User: The target is a transposase-associated domain-containing protein from Brassica.

Target sequence: MSSGVYYRSWMDKPHLDPNTNLLTEEYVQGIGKFMRLVQQQPDAKSGMLRCPCSTCNNNKVIKEFDVWTHLYMKGFSRNYKVWYLHGEISF

Starting nanobody, numbered sequentially along the chain: EVQLVESGGGLVQPGGSLTLSCAASGFTFSNYMFAWYRQAPGKKRELVAYIITKRLSLYMKSVKGRFTISRDNAKNSVYLQMNSLRAEDTAVYYCAAKNLRDDKDYWGQGTLVTVSS

Modelled complex:
Amino acid sequence: MSSGVYYRSWMDKPHLDPNTNLLTEEYVQGIGKFMRLVQQQPDAKSGMLRCPCSTCNNNKVIKEFDVWTHLYMKGFSRNYKVWYLHGEISF
Amino acid sequence: EVQLVESGGGLVQPGGSLTLSCAASGFTFSNYMFAWYRQAPGKKRELVAYIITKRLSLYMKSVKGRFTISRDNAKNSVYLQMNSLRAEDTAVYYCAAKNLRDDKDYWGQGTLVTVSS
Repeated sequence: MSSGVYYRSWMDKPHLDPNTNLLTEEYVQGIGKFMRLVQQQPDAKSGMLRCPCSTCNNNKVIKEFDVWTHLYMKGFSRNYKVWYLHGEISF
Repeated sequence: EVQLVESGGGLVQPGGSLTLSCAASGFTFSNYMFAWYRQAPGKKRELVAYIITKRLSLYMKSVKGRFTISRDNAKNSVYLQMNSLRAEDTAVYYCAAKNLRDDKDYWGQGTLVTVSS
């Protein structure tokens, strides 16, 4: 747990509900917060972003709509709790 | 078998309002996220808004505060309420659906919105 800024405990929890195989409500809301941050950045015009899923690991730029599928499949990258590559300011 | 049918487009004056509808069939509606895209003449298709759950929707900056996306799971329908319309909102509007469990995207045929001064 090396976020360095603040604790986002929902990112450490399983992202899928084992009974439904759907994203947990908490995880969905967390992804929503992430996407709102991305859309607030000065350069958020293309509908494309670095995918923060554990496989892409911020190294691929894909459509925002497709990032939801990646996060469903893989969850966020393990140590990416301060979203600095997406414009979050660390204090 | 999956079908999305848009309706509600038309001619409207600047400052006016329209409601677009997207009727969905051929799948379990609740398993899908939905989006509205638009394409103006000579422009690339752009995302306008999308909705994950009844309580979670996101908007492009240019439409935030003016447009509202919603879904009615009982009616298998998605809506786009467009207020304070501007000439630059003129475009063909497309409904799109995505199942989070796979990479398949589904598209409607589009509905034309014209905002004339």

All structures and binding outcomes here are computed predictions, not measurements.

The first round is Asp103Leu in the binder's CDR3, where the aspartate only grazes target Thr69. What happens?

Advisor: Predicted binding is weaker, so the starting design remains the incumbent. The variant cannot be placed on the target with confidence, and the aspartate's marginal contact does not explain the loss.

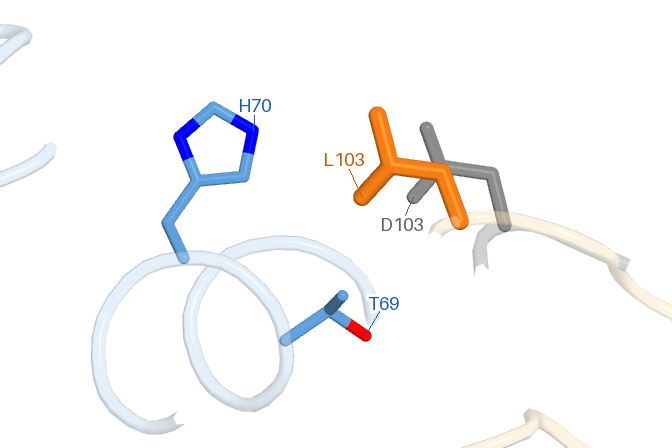
Asp103Leu is shown near target Thr69 and His70, with the old side chain gray, the new one orange and target residues blue. Each close-up shows one of several predicted models, with close polar atoms joined by dashes; the text follows the consensus of the predictions, so the two can differ.

User: Ile52 in CDR2 rests against target Trp68. What does Ile52Leu do?

Advisor: It gives a poorer predicted binder and is dropped. No reliable pose emerges. Leucine is as large as isoleucine but branches farther from the backbone, so shape may matter beside this tryptophan.

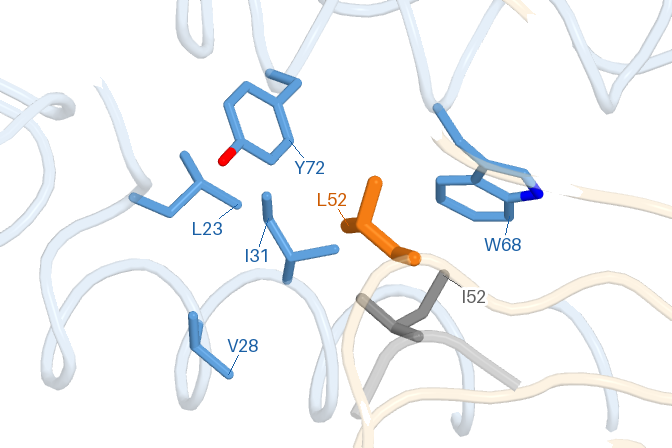
Ile52Leu is shown among target Leu23, Val28, Ile31, Trp68 and Tyr72.

User: What about Met33Pro with Asp102Ser? Met33 in CDR1 lies against target Phe65 and Trp68, while Asp102 in CDR3 brushes target Thr69.

Advisor: Predicted affinity decreases sharply, and neither edit is kept. The variant's placement is uncertain. Proline could remove methionine's packing against the aromatic rings and distort the backbone, but this round cannot separate the two edits.

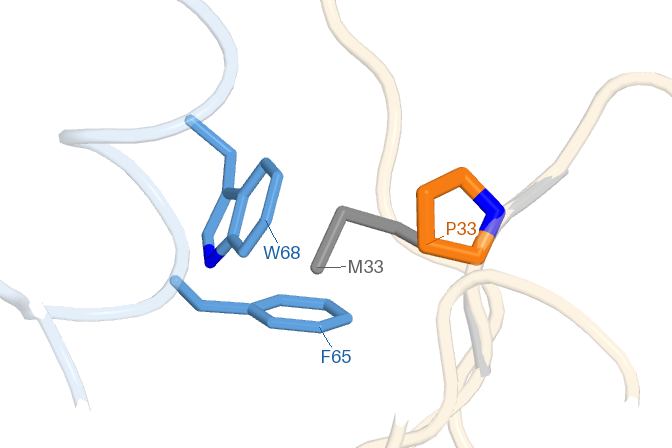
Met33Pro is laid onto the incumbent's pose beside target Phe65 and Trp68.

User: Back at the binder isoleucine that touches target Trp68, how does Ile52Asp fare?

Advisor: The modelled interaction gets much weaker, and isoleucine stays. There is no trustworthy complex to inspect, but burying a charge against a largely nonpolar ring is probably costly, since aspartate would have to shed its water.

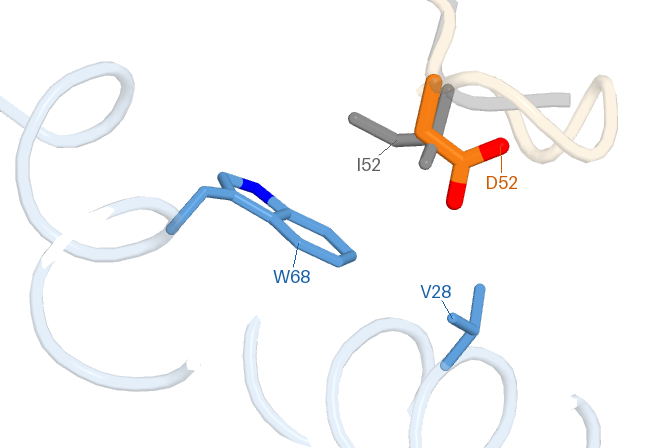
Ile52Asp is overlaid on the incumbent's pose near target Val28 and Trp68.

User: Lys98 in CDR3 leans on target Phe65 and Asp66, forming a salt bridge with the latter. What follows from Lys98Leu?

Advisor: The variant is far inferior by the score and is set aside. It has no dependable pose. Leucine offers hydrocarbon but cannot pair with target Asp66, so the missing positive charge is a likely cause.

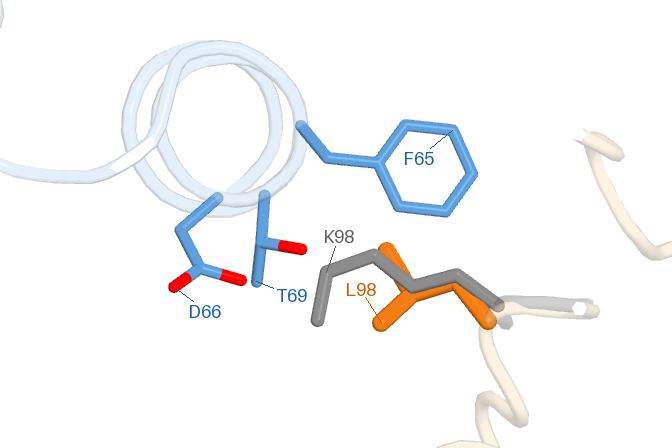
Lys98Leu is placed on the incumbent's pose with target Phe65, Asp66 and Thr69.

User: And Asn99Ser? This CDR3 asparagine makes only faint contact with target Thr69.

Advisor: Predicted binding is much weaker, so asparagine is retained. The binding geometry is unresolved, and direct contacts do not account for so large an effect. Asparagine might help hold the loop in shape.

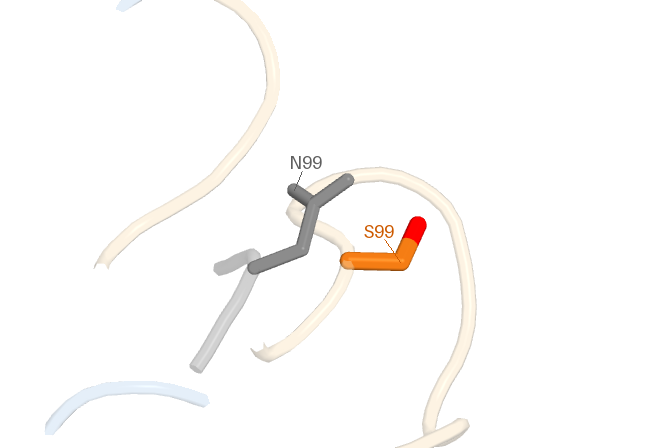
Asn99Ser is shown with no target residue near enough to draw.

User: This round combines Leu56Ile and Asp103Glu. Leu56 in CDR2 sits against target Val28, Gly32 and Trp68, and binder Asp103 skims target Thr69. What is the result?

Advisor: Predicted affinity decreases, and the incumbent stands. No convincing pose is found. Both edits preserve chemical character, so altered branching or length may be responsible, though neither edit can be singled out.

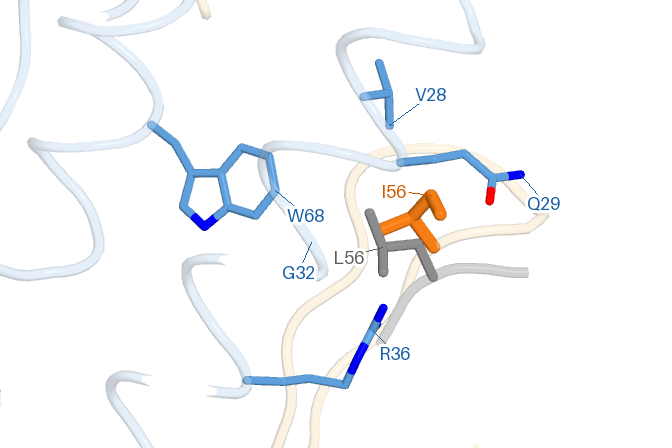
Leu56Ile appears with target Val28, Gln29, Gly32, Arg36 and Trp68.

User: Leu58 in CDR2 nestles against target Met35 and Arg36. What does Leu58Arg give?

Advisor: A much poorer predicted binder, which is not carried forward. Its position on the target is uncertain. Plausibly, a long, charged side chain is a bad substitute for compact nonpolar packing on this helix.

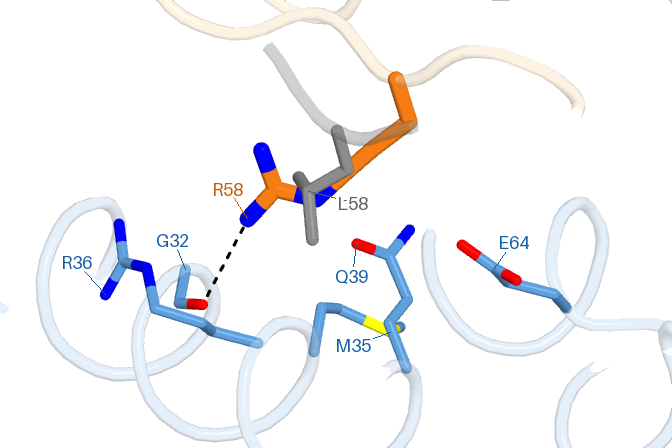
Leu58Arg is drawn with target Gly32, Met35, Arg36, Gln39 and Glu64.

User: What about Lys98Arg, replacing the binder lysine that contacts target Phe65 and pairs with target Asp66?

Advisor: The modelled interaction gets stronger, and this variant becomes the incumbent. Arginine keeps the salt bridge and the packing against target Phe65, while adding hydrogen bonds to that residue's backbone and to target Thr69. Its broad guanidinium group probably helps by reaching several partners while preserving the charge that leucine lacked.

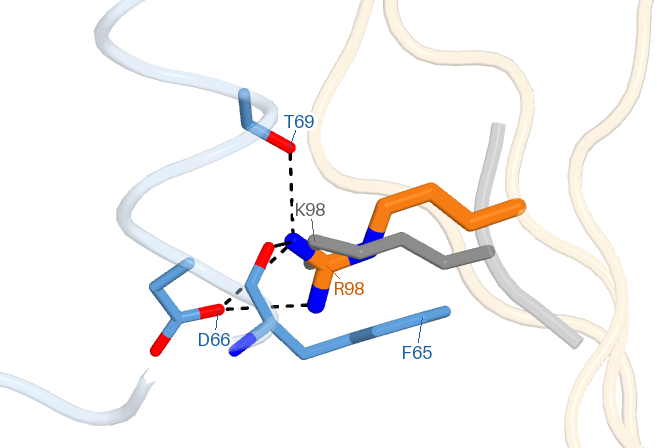
Lys98Arg is shown beside target Phe65, Asp66 and Thr69.

User: On that background come Arg55Val and Arg101His. Arg55 in CDR2 forms a salt bridge with target Glu25. Arg101 in CDR3 touches target Asn21 and Tyr72, hydrogen bonding to the tyrosine. How does the pair do?

Advisor: It is inferior by the score, so both arginines stay. Binder Val55 makes no lasting target contact, while His101 keeps the packing and hydrogen bond with target Tyr72 but no longer reaches Asn21. Either the lost salt bridge or the reduced packing could contribute.

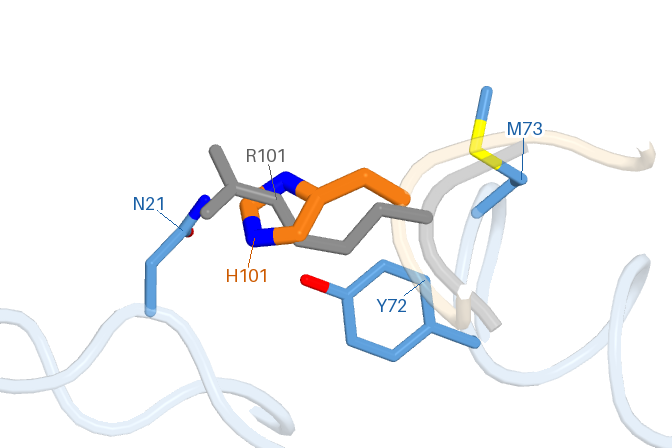
Arg101His is shown near target Asn21, Tyr72 and Met73.

User: In the present incumbent, Leu58 touches target Met35 and Gln39. What does Leu58Arg do here?

Advisor: Predicted affinity decreases steeply, and the edit is rejected. Arginine keeps both contacts, hydrogen bonds to target Gln39 and forms a salt bridge with target Glu64. However, binder Tyr50 loses its packing against that glutamate, and binder Asp103 comes near the like-charged target Asp66. The new polar bonds apparently fail to repay these disturbances and the cost of partly burying a charge.

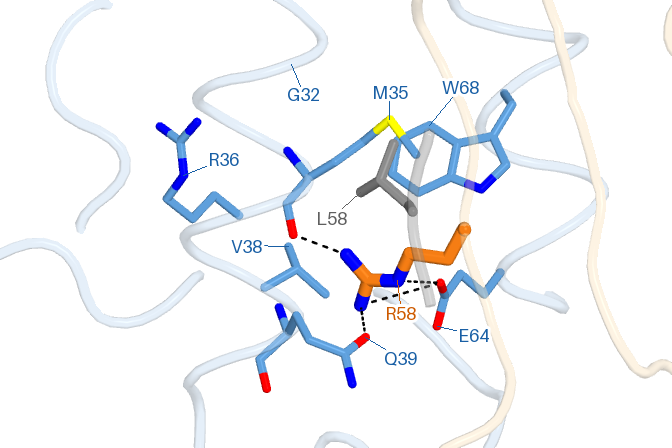
Leu58Arg appears among target residues including Met35, Gln39, Glu64 and Trp68.

User: What happens with Ile52Val and Leu100Phe together? Binder Ile52 meets target Trp68, and Leu100 in CDR3 meets target Tyr72.

Advisor: The result is a better predicted binder, and both edits join Arg98 in the incumbent. Each new residue keeps its predecessor's partner, although the salt bridge from binder Arg55 to target Glu25 disappears. Valine retains isoleucine's branching near the backbone, unlike leucine or aspartate, and phenylalanine may offer the tyrosine a broader surface. The gain could come from either or both.

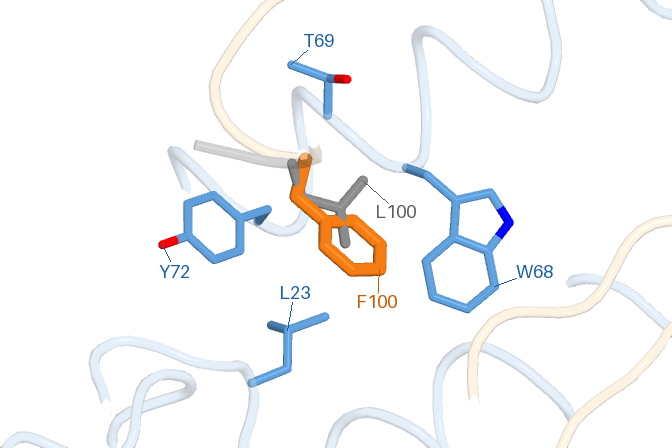
Leu100Phe is drawn with target Leu23, Trp68, Thr69 and Tyr72.

User: Binder Leu58 now lies against target Met35, Arg36 and Gln39. How does Leu58Arg fare in this setting?

Advisor: Predicted binding is far weaker, and leucine remains. Arginine again bonds with target Gln39 and Glu64, and it hydrogen bonds to the backbone of target Met35. Meanwhile, backbone hydrogen bonds from binder Ser57 to target Arg36 and from binder Asp102 to target Thr69 are lost. Arginine seems hard to accommodate here without unsettling other contacts, however attractive its own look.

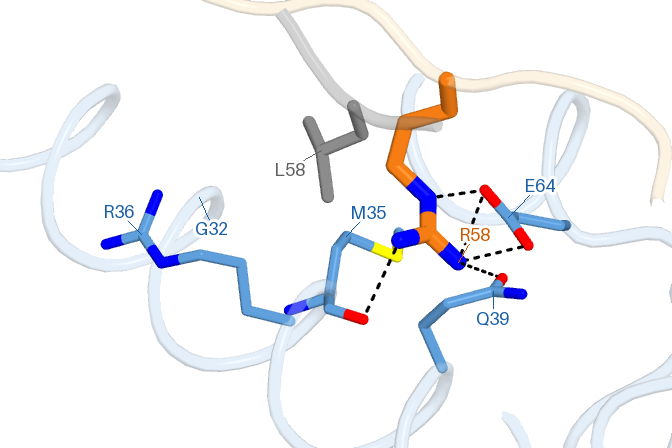
Leu58Arg is seen alongside target Gly32, Met35, Arg36, Gln39 and Glu64.

User: What of Leu56Val, where the binder's leucine touches target Val28, Gly32 and Trp68?

Advisor: Predicted affinity increases, making this the new incumbent. Valine sits against target Val28 and Gln29. Nearby, binder Val52 gains contact with target Val28, and binder Thr53 now touches and hydrogen bonds to target Glu25. The shorter side chain may let CDR2 settle more closely against this helix.

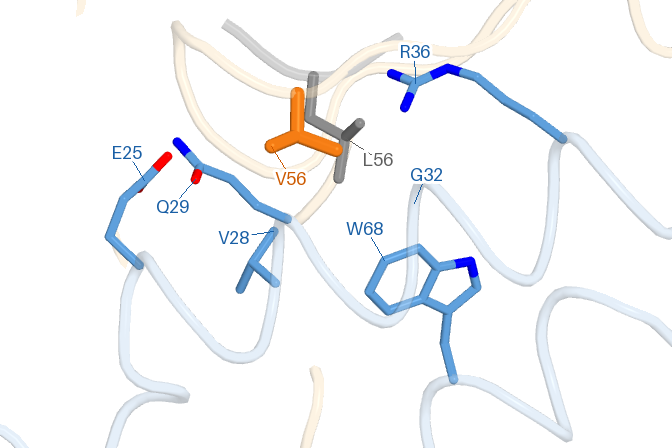
Leu56Val is shown with target residues including Glu25, Val28, Gln29 and Trp68.

User: The backbone of binder Asp102 hydrogen bonds to target Thr69. What does Asp102Ile change?

Advisor: Predicted binding is about the same, and the incumbent is kept. Isoleucine only brushes the threonine, without the hydrogen bond. This suggests that neither that bond nor the aspartate's charge brings much net benefit.

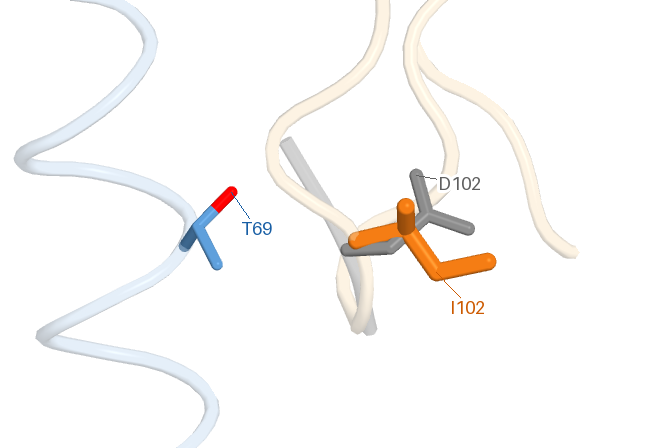
Asp102Ile is shown next to target Thr69.

User: And Val56Gly, at the binder valine resting on target Val28 and Gln29?

Advisor: The modelled interaction gets far weaker, so valine stays. No reliable complex is predicted. Glycine removes the side chain and loosens the backbone, so although trimming leucine to valine helps, some nonpolar bulk appears necessary.

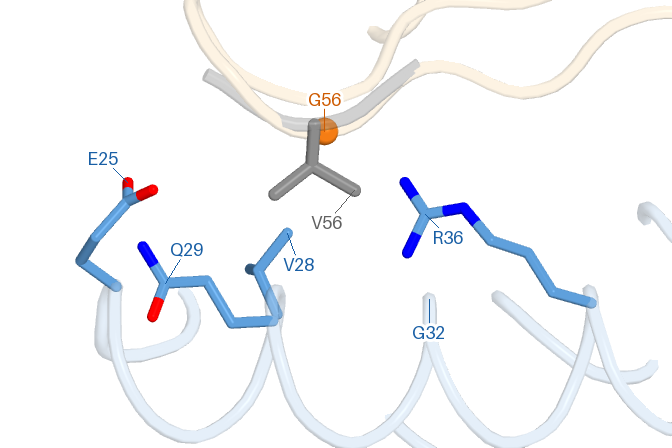
Val56Gly is laid onto the incumbent's pose near target Glu25, Val28, Gln29, Gly32 and Arg36.

User: Binder Arg98 pairs with target Asp66, lies against Phe65, and hydrogen bonds to the target's Thr69 and Phe65 backbone. What does Arg98Tyr do?

Advisor: This variant is far inferior by the score and is discarded. It cannot be positioned reliably. As with leucine, the likely problem is that a neutral side chain cannot supply the salt bridge, and an aromatic ring does not seem to compensate.

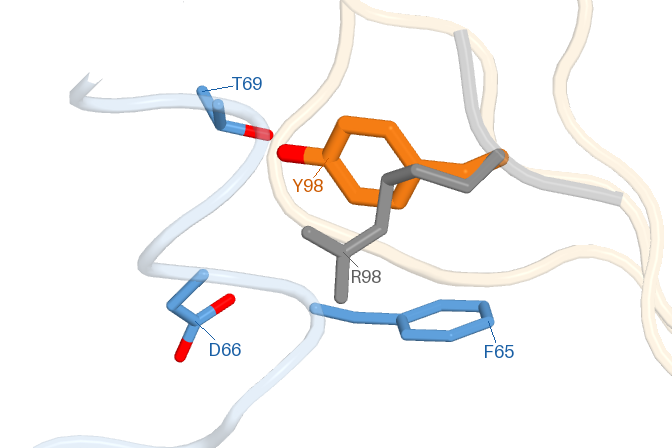
Arg98Tyr is overlaid on the incumbent's pose beside target Phe65, Asp66 and Thr69.

User: Ser30 in CDR1 just reaches target Leu22. How about Ser30Val?

Advisor: Predicted affinity is essentially unchanged, and serine is retained. Valine makes the same glancing contact, probably too peripheral for extra hydrophobic surface to matter.

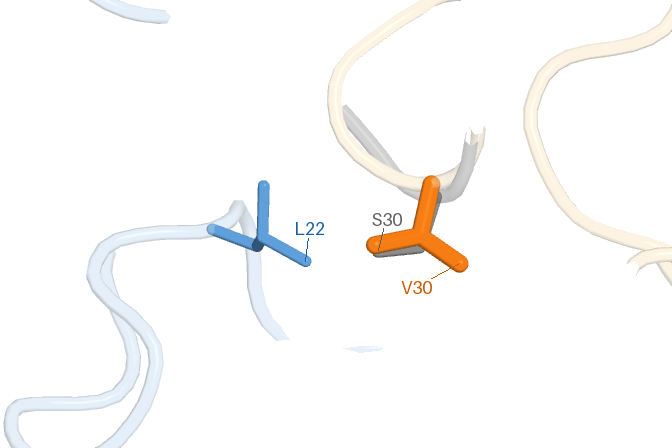
Ser30Val is shown near target Leu22.

User: What about Arg98Lys, at the binder arginine that engages target Phe65, Asp66 and Thr69?

Advisor: It makes a poorer predicted binder, so arginine stays. Lysine preserves the packing and salt bridge but lacks the hydrogen bonds to the target's Phe65 backbone and Thr69. Binder Asp102 also loses its backbone bond to that threonine. This mirrors Lys98Arg and suggests that hydrogen bonding adds to the benefit of charge.

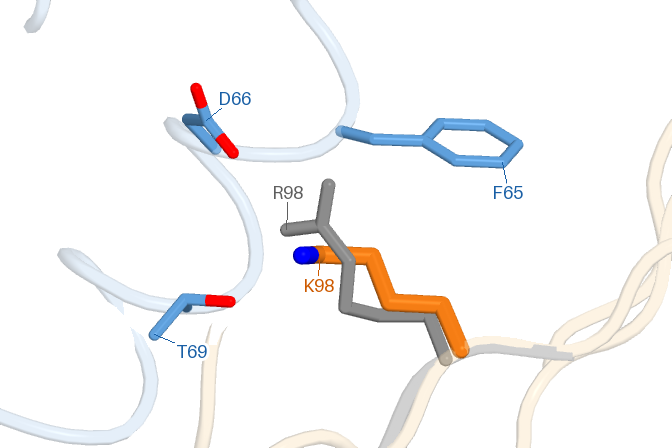
Arg98Lys is drawn with target Phe65, Asp66 and Thr69.

User: Which design is best overall?

Advisor: The incumbent carrying Ile52Val, Leu56Val, Lys98Arg and Leu100Phe. It is a far better predicted binder than the start, with a confidently modelled interface.

Its sequence is: EVQLVESGGGLVQPGGSLTLSCAASGFTFSNYMFAWYRQAPGKKRELVAYIVTKRVSLYMKSVKGRFTISRDNAKNSVYLQMNSLRAEDTAVYYCAARNFRDDKDYWGQGTLVTVSS

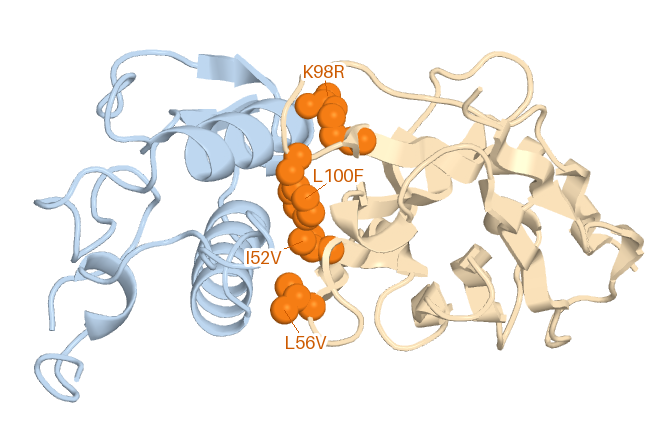
The whole final complex shows the target in pale blue and the binder in pale orange, with side chains that differ from the start as orange spheres.

User: What does this target want from a binder?

Advisor: The predictions favor nonpolar packing against its helices, supported by well-placed polar bonds. Binder Met33, Ala35 and Tyr50 together cover the target's aromatic Phe65 and Trp68, with Tyr50 also hydrogen bonding to target Glu64 and Trp68. Beside this patch, binder position 98 does best with arginine, which pairs with target Asp66 and hydrogen bonds nearby. Lysine comes second.

In CDR2, the favored side chains are compact and hydrophobic: valines at 52 and 56 against target Val28, and leucine at 58 against target Met35 and Arg36. Binder Thr53 hydrogen bonds to target Glu25, while the backbones of binder Ser57 and Tyr59 bond to target Arg36 and Gln39. In CDR3, Phe100 and Arg101 meet target Tyr72, though Phe100 and Val52 are supported only as a pair. Binder positions 30 and 102 tolerate valine and isoleucine, respectively, without gain.

The predictions argue against leucine or tyrosine at binder position 98, aspartate or leucine at 52, glycine at 56, and arginine at 58, even when it forms a new salt bridge. Proline at 33 is suspect, though never tested alone. They also favor keeping binder Asn99 and Asp103, where edits weaken predicted binding even though these residues scarcely meet the target.